Side-chain replacements in a minibinder against a serine hydrolase family protein

The starting design was a 63-residue minibinder that sat against a serine hydrolase family protein from Pseudomonadota, pairing its first strand with a target strand and resting its second helix on a neighbouring target helix. Nothing was measured in the laboratory; all structures and effects were computed.

Target sequence: MDYPVFVVPGIGNSGPLHWQSMWQAAHSDWRRLEVEDWDQVVCDDWVSAIERQVAEIGEETVIVAHSLGCLAVVHWAVRHATRIRGALLVAVPDPAAPAFPAVAASGFIPLPSERLPFQTIVVSSTNDPYGSADFARARAAAWGGGLIEVGARGHLNGDSGLGDWPEGLKLIETFD

Starting design: MIRYIPFLPNGEEFVIELDDDDDDDDDERIDRADRRLAQLYAKLGQKPTRQTLQIIAYLRSSR

This is the structural model for those sequences.
């Protein structure tokens, strides 16, 4: 099934070795979140950018988010009635954990626990320094999403050895 | 090891594992997992979603 993809990176954007960037290199029509500041993140600003861009792309959108971008998508989803086909939420960080970059990322607490109004797949790594396996399982269940645990692959970023991550592409094909 | 935990509305957890070792008896393990999954969905009064079945099939075909 052919549908538009909206890429939502975490803090600092995603560099060229990140799976999100490799996907966009192969899919020139896929769009990326547009924000003014990738290094000082305010949740409300990211939520506004997501709403603006999803409204342009349409209700058939699949969101593929990483790290802090996942939190922005969840906050967006509970605040806006705009519908999408589904969301892949990769390496969700715990905003209450000590490793969370609270100086550079504000407005994410409290993290919503509502069931999300679209198909959701959460992907987690068992040794992610920013989000525990228990956190990922609890949030996937609360949001009504399925969970894929990919073993001990760090933060699932450019250093994680995913390359162009064909397994992730197969997962987003399951959104109906 | 890859694990899939589908969403179940009653809050029960069912874990589907892909074992990277190829010396397991996959047919018997697959049959037991399929029967357990069918039992869980029968308890819910539902059938697995198409997405759940697609993910399971994909994970079983992955290397």
């Amino acid at each position: 099934m052919d549908y538009p993809v909206f890429v939502v990176p975490g803090i600092g954007n995603s560099g060229p070795l990140h799976w999100q960037s490799m996907w966009q290199a192969a899919h020139s029509d896929w769009r990326r979140l547009e924000v003014e500041d990738w290094d000082q993140v305010v949740c409300d600003d990211w939520v506004s950018a997501i709403e603006r861009q999803v409204a342009e792309i349409g209700e058939e959108t699949v969101i593929v988010a990483h790290s802090l971008g996942c939190l922005a998508v969840v906050h967006w989803a509970v605040r806006h009635a705009t519908r999408i086909r589904g969301a892949l939420l990769v390496a969700v960080p715990d905003p209450a954990a000590p490793a969370f970059p609270a100086v550079a990322a504000s407005g994410f607490i409290p993290l919503p626990s509502e069931r999300l109004p679209f198909q959701t797949i959460v992907v987690s790594s068992t040794n992610d320094p920013y989000g525990s396996a228990d956190f990922a399982r609890a949030r996937a269940a609360a949001w009504g999403g399925g969970l894929i645990e990919v073993g001990a692959r760090g933060h699932l970023n450019g250093d994680s050895g995913l390359g162009d991550w064909p397994e992730g592409l197969k997962l987003i094909e399951t959104f109906d | 090891m890859i694990r899939y935990i589908p969403f179940l509305p009653n809050g029960e957890e069912f874990v589907i594992e892909l074992d990277d070792d190829d010396d397991d008896d996959d047919d018997e393990r697959i049959d037991r997992a399929d029967r357990r999954l069918a039992q869980l969905y029968a308890k819910l009064g539902q059938k697995p979603t198409r997405q759940t079945l697609q993910i399971i099939a994909y994970l079983r075909s992955s290397r």

On the binder strand, Arg3 and Ile5 formed backbone hydrogen bonds with target Glu149 and Leu147, respectively. Arg3 also made a salt bridge to Glu149, while lying near the like charge of target Arg137. Binder Tyr4 leaned on target Ile148, and binder Phe7, in the following loop, met target Arg115, Gly144 and Gly145. Along the binder helix, Arg50 paired with target Asp176, Gln51 hydrogen-bonded to target Thr174, Ile55 filled space by target Ile121, Leu171 and Thr174, and Tyr58 covered target Glu167 and Lys170. This was the first template, meaning the best design so far, from which each new design was made and against which it was judged.

The binder replacement V15E was predicted to be strongly harmful. Val15 lay in a loop with no consistent target contact, and with glutamate there the binder could not be placed reliably. The contacts offered no explanation.

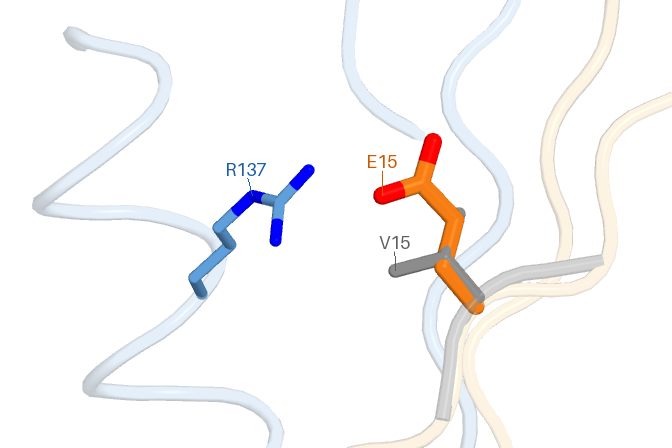
V15E is shown with target Arg137, with the old side chain in gray, the new one in orange and the target residue in blue. The close-ups each come from a single predicted structure, whose polar contacts are dashed; only those that persist from model to model count as bonds in the text.

L53R, in the second helix, was predicted to be helpful and became the template. Neither leucine nor arginine touched the target consistently, but the binder shifted. Its Phe7 left target Arg115 and Gly144 for Ala140, Ala141 and Leu147, and its Ile5 lost contact with target Arg137. The benefit may have been indirect, with the phenyl ring finding a more hydrophobic seat.

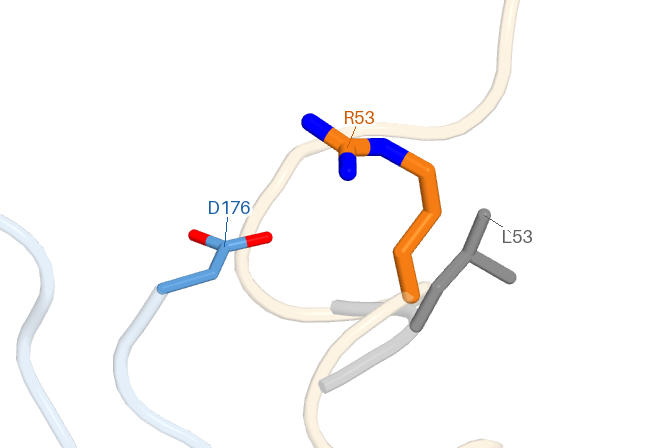
L53R is shown with target Asp176, with the old binder laid onto the new pose.

The combination I5L/R50N/S62D was predicted to be very harmful. In the template, binder Ile5 lay against target Leu147 and Glu149, Arg50 against target Gln119, and Ser62 just within reach of target Lys170. The new design had no dependable binding arrangement, and no single replacement could be blamed.

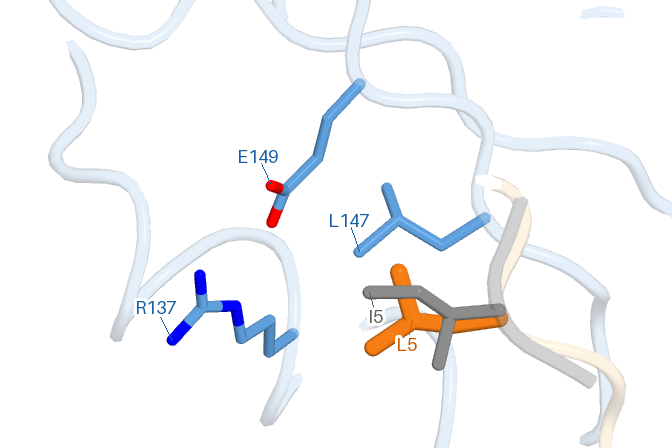
I5L is shown with target Arg137, Leu147 and Glu149.

On the L53R template, V15E was predicted to do considerable harm. Where valine had made no lasting contact, Glu15 formed a salt bridge with target Arg137. Binder Ile5 also regained that arginine, while binder Ile55 lost target Gly146. An added charge pair was thus no guarantee of a better design.

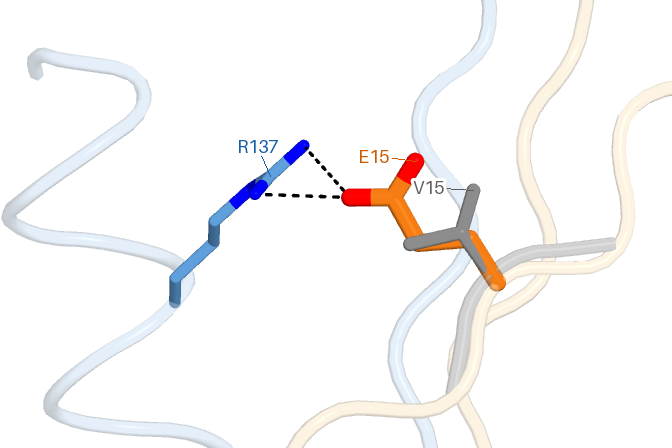
V15E is shown with target Arg137.

For I2T, the predicted effect was severely harmful. Ile2, on the binder strand, had rested on target Val150, and the threonine design found no well-defined position. A smaller, more polar side chain may have supported the strand less well.

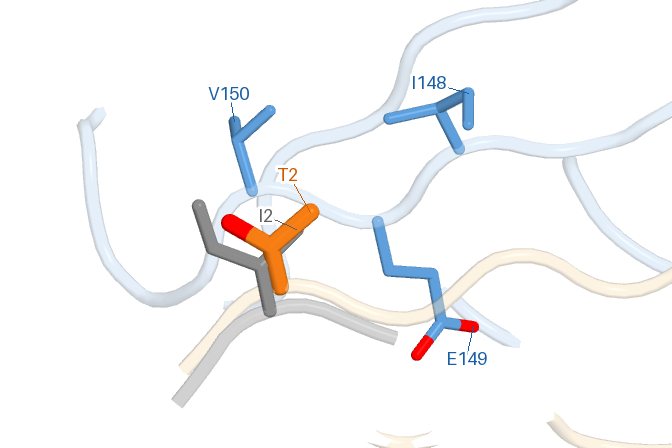
I2T is shown with target Ile148, Glu149 and Val150.

I5V was predicted to be highly harmful. Binder Ile5 had joined a backbone bond to target Leu147 with packing against Leu147 and Glu149, whereas valine left the placement uncertain. Valine suits strands but is one carbon smaller, so side-chain reach probably mattered.

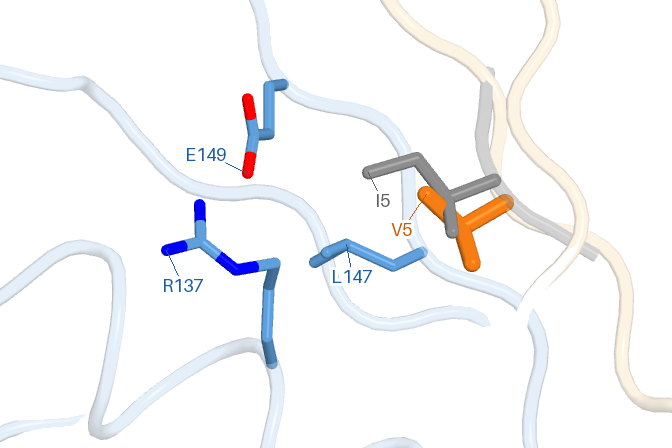
I5V is shown with target Arg137, Leu147 and Glu149.

Together, the helix replacements R50K/Q54A/S62I were predicted to be helpful, and all three were carried forward. Binder position 50 exchanged target Gln119 for a light contact with Asp176. Gln54 had engaged target Gln119 and Phe175, whereas Ala54 sat on target Thr174. Ile62 lay against target Glu167, where serine had only grazed Lys170. Binder Gln51 and Ile55 both left target Gly146, the former bonding to the backbone of target Thr120 and the latter settling on target Ile121 and Thr174. The helix seemed better seated, although the credit could not be divided.

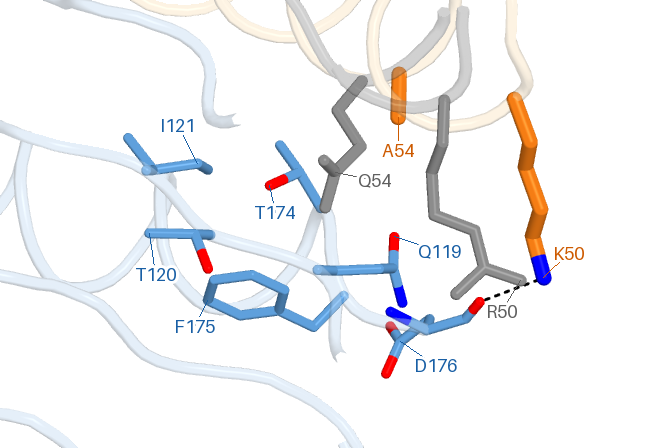
Q54A and R50K are shown with target Gln119, Thr120, Ile121, Thr174, Phe175 and Asp176.

S61Q was predicted to be harmless but no improvement, so the template stood. The backbone of binder Ser61 had hydrogen-bonded to target Lys170, which Gln61 only brushed, and binder Glu13 gained packing against target Arg137. The bond near the helix end appeared dispensable.

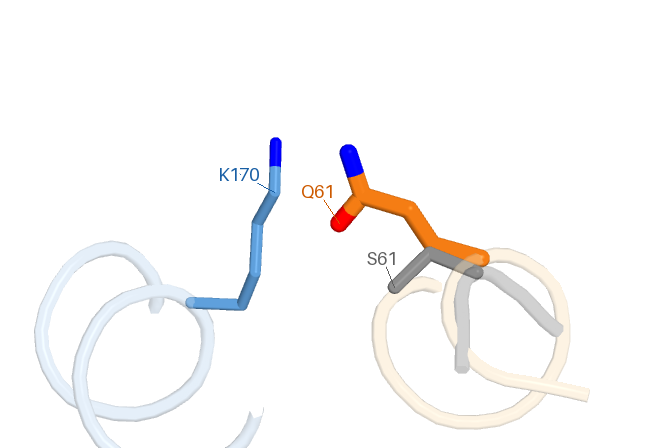
S61Q is shown with target Lys170.

The prediction for I62R was strongly harmful. Arginine kept none of the isoleucine's packing against target Glu167 and formed no lasting pair with it, despite the opposite charge. Binder Tyr58 also lost its bond to the Glu167 backbone, and binder Glu13 its salt bridge to target Arg137. Isoleucine may have steadied the helix end in a way that flexible arginine could not.

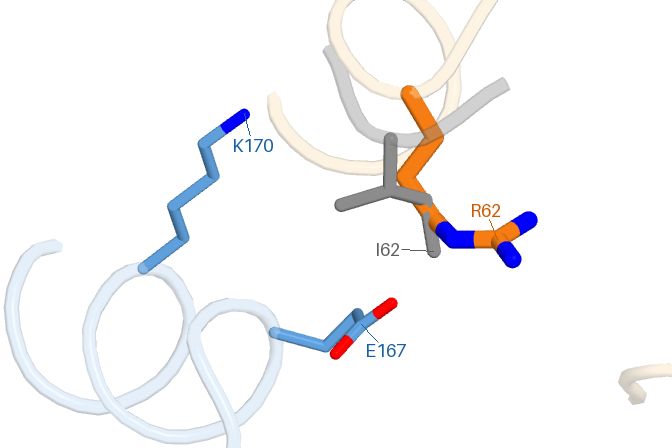
I62R is shown with target Glu167 and Lys170.

R3F was predicted to be very harmful. Binder Arg3 had held target Glu149 through a backbone bond, packing and a salt bridge; phenylalanine lay instead on target Gly146, Leu147 and Ile148. Binder Phe7 moved from target Arg137, Ala140 and Leu147 to Gly144. Disturbing the strand pairing apparently outweighed any relief of repulsion from Arg137.

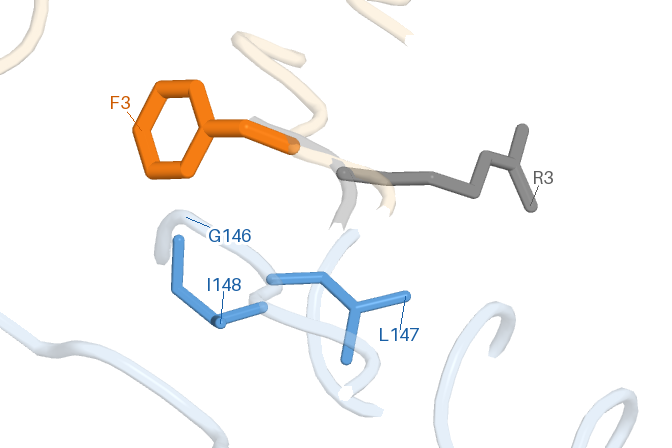
R3F is shown with target Gly146, Leu147 and Ile148, with the old binder laid onto the new pose.

In the loop after the strand, P6K was predicted to be harmful. Proline had skimmed target Gly145, and lysine found no regular partner. Binder Gln51 traded its bond to target Thr120 for contact with Gln119. The rigid proline may have helped to shape the loop.

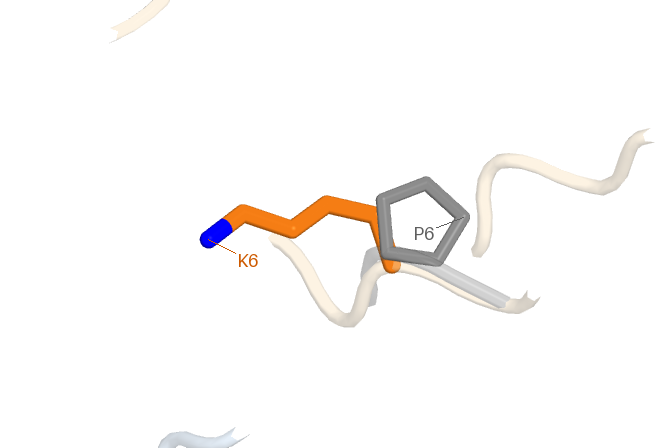
P6K is shown with no target residue close enough to be drawn.

S61L was predicted to be neutral and was not kept. Leucine packed against target Lys170 in place of the backbone bond, while binder Arg3 lost packing with target Glu149 and binder Glu13 lost its salt bridge to target Arg137. Position 61 seemed to accept polar and nonpolar side chains alike.

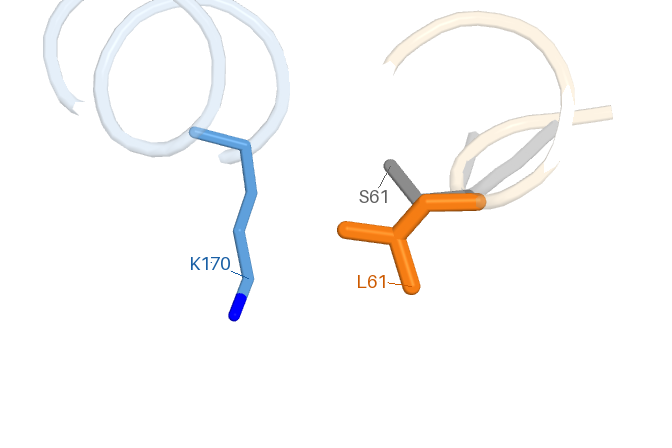
S61L is shown with target Lys170.

Made on the template carrying R50K/L53R/Q54A/S62I, V15E was predicted to be helpful and was retained. Neither valine nor glutamate contacted the target consistently, so the contacts did not explain the gain. Given its earlier results, the effect of this replacement evidently depended on the surrounding sequence.

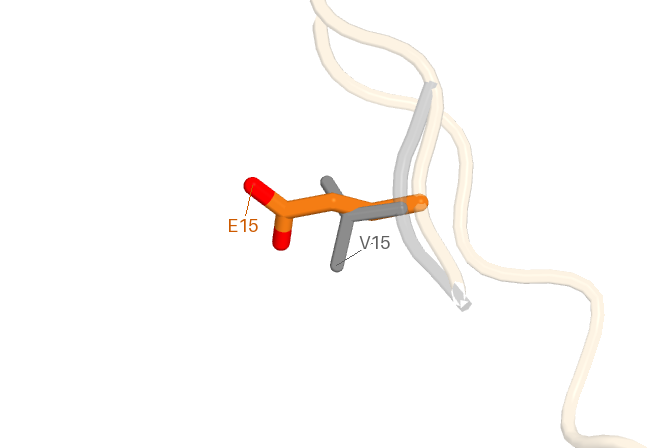
V15E is shown with no target residue near enough to be drawn.

On this new template, I2T was predicted to be harmful. Both residues made only glancing contact with target Ile148 and Glu149, leaving the loss unexplained at the interface, though compatible with a role in supporting the binder's own strand.

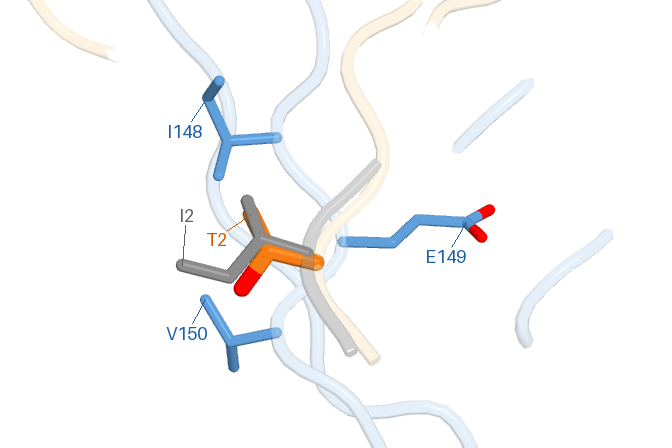
I2T is shown with target Ile148, Glu149 and Val150.

Shortening a helix side chain with Q51N was predicted to be severely harmful. Glutamine had reached the backbone of target Thr120; asparagine bonded to that of target Gly144 and lay over Gly145 and Gly146. Binder Ile55 lost target Ile121 and Thr174, and binder Tyr58 lost its bond to target Glu167. New contacts from binder Lys50 to target Gln119 and from Tyr58 to target Ile148 suggested a displaced helix.

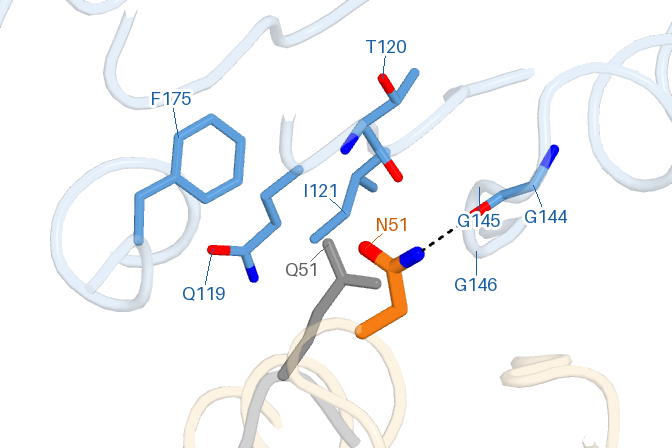
Q51N is shown with target Gln119, Thr120, Ile121, Gly144, Gly145, Gly146 and Phe175.

A harmful effect was predicted for the loop replacement E13Y. Either side chain only grazed target Arg137, but binder Ile55 lost target Thr174. A negative charge may have suited the neighbourhood of that arginine better than a ring.

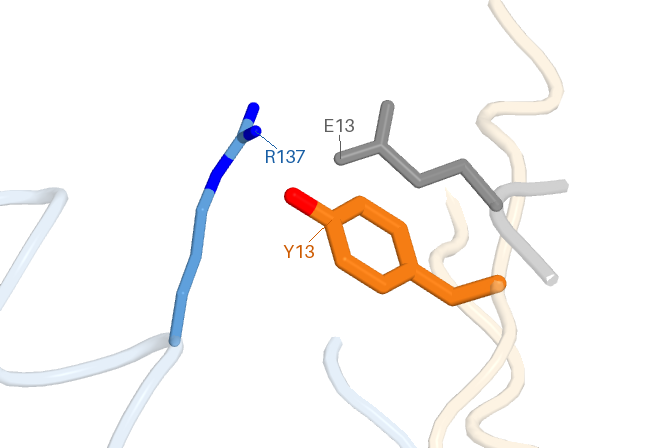
E13Y is shown with target Arg137.

I2T/I5V/Q46E was predicted to be highly harmful. Binder position 2 kept its faint contacts, and loop position 46 had no steady ones before or after. Val5 retained target Leu147 but lost Arg137, and binder Phe7 slid from target Arg137, Ala140 and Leu147 to Arg115, Gly144 and Gly145. Both strand replacements had been unfavourable alone, so they were plausible causes; the effect of Q46E remained unknown.

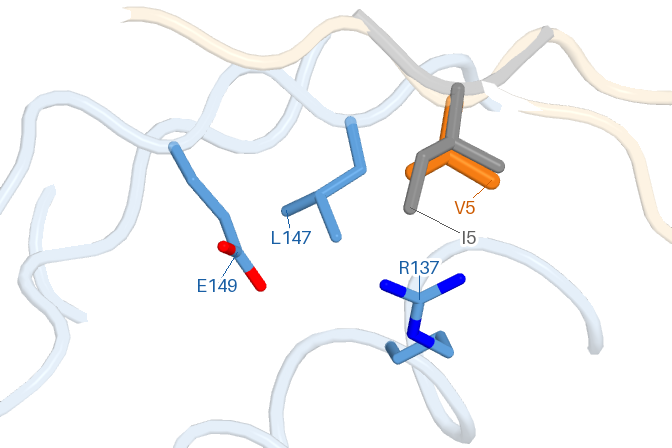
I5V is shown with target Arg137, Leu147 and Glu149.

The best design overall carried V15E/R50K/L53R/Q54A/S62I. It was predicted to be far better than the start, with a confidently modelled interface.

Final design: MIRYIPFLPNGEEFEIELDDDDDDDDDERIDRADRRLAQLYAKLGQKPTKQTRAIIAYLRSIR

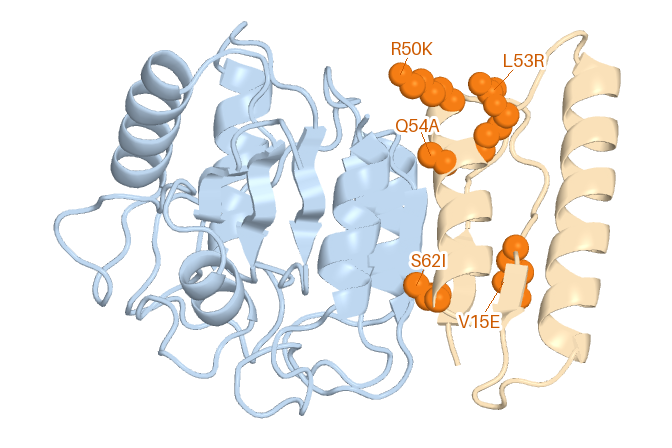
The whole final complex is shown with the target in pale blue, the binder in pale orange and the side chains that differ from the start as orange spheres.

The predictions favoured a binder that held two adjoining surfaces. Along the target strand from Leu147 to Glu149, they favoured backbone pairing, an arginine at binder position 3 to meet Glu149, and isoleucine at positions 2 and 5. Binder Tyr4 covered target Ile148, and Pro6 led into an aromatic Phe7 seated on target Arg137, Ala140, Ala141 and Leu147. On the binder helix, they favoured a glutamine at 51 long enough to reach the target Thr120 backbone, and a largely nonpolar face of Ala54, Ile55, Tyr58 and Ile62 against target Ile121 and the helix from Glu167 to Thr174, accompanied by binder Lys50 and Arg53. Binder position 61 was tolerant, and glutamate at 15 helped only once all the retained helix replacements were present. The predictions argued against shortening binder residues 2, 5 or 51, placing aromatic rings at 3 or 13, and introducing long, positively charged side chains at 6 or 62.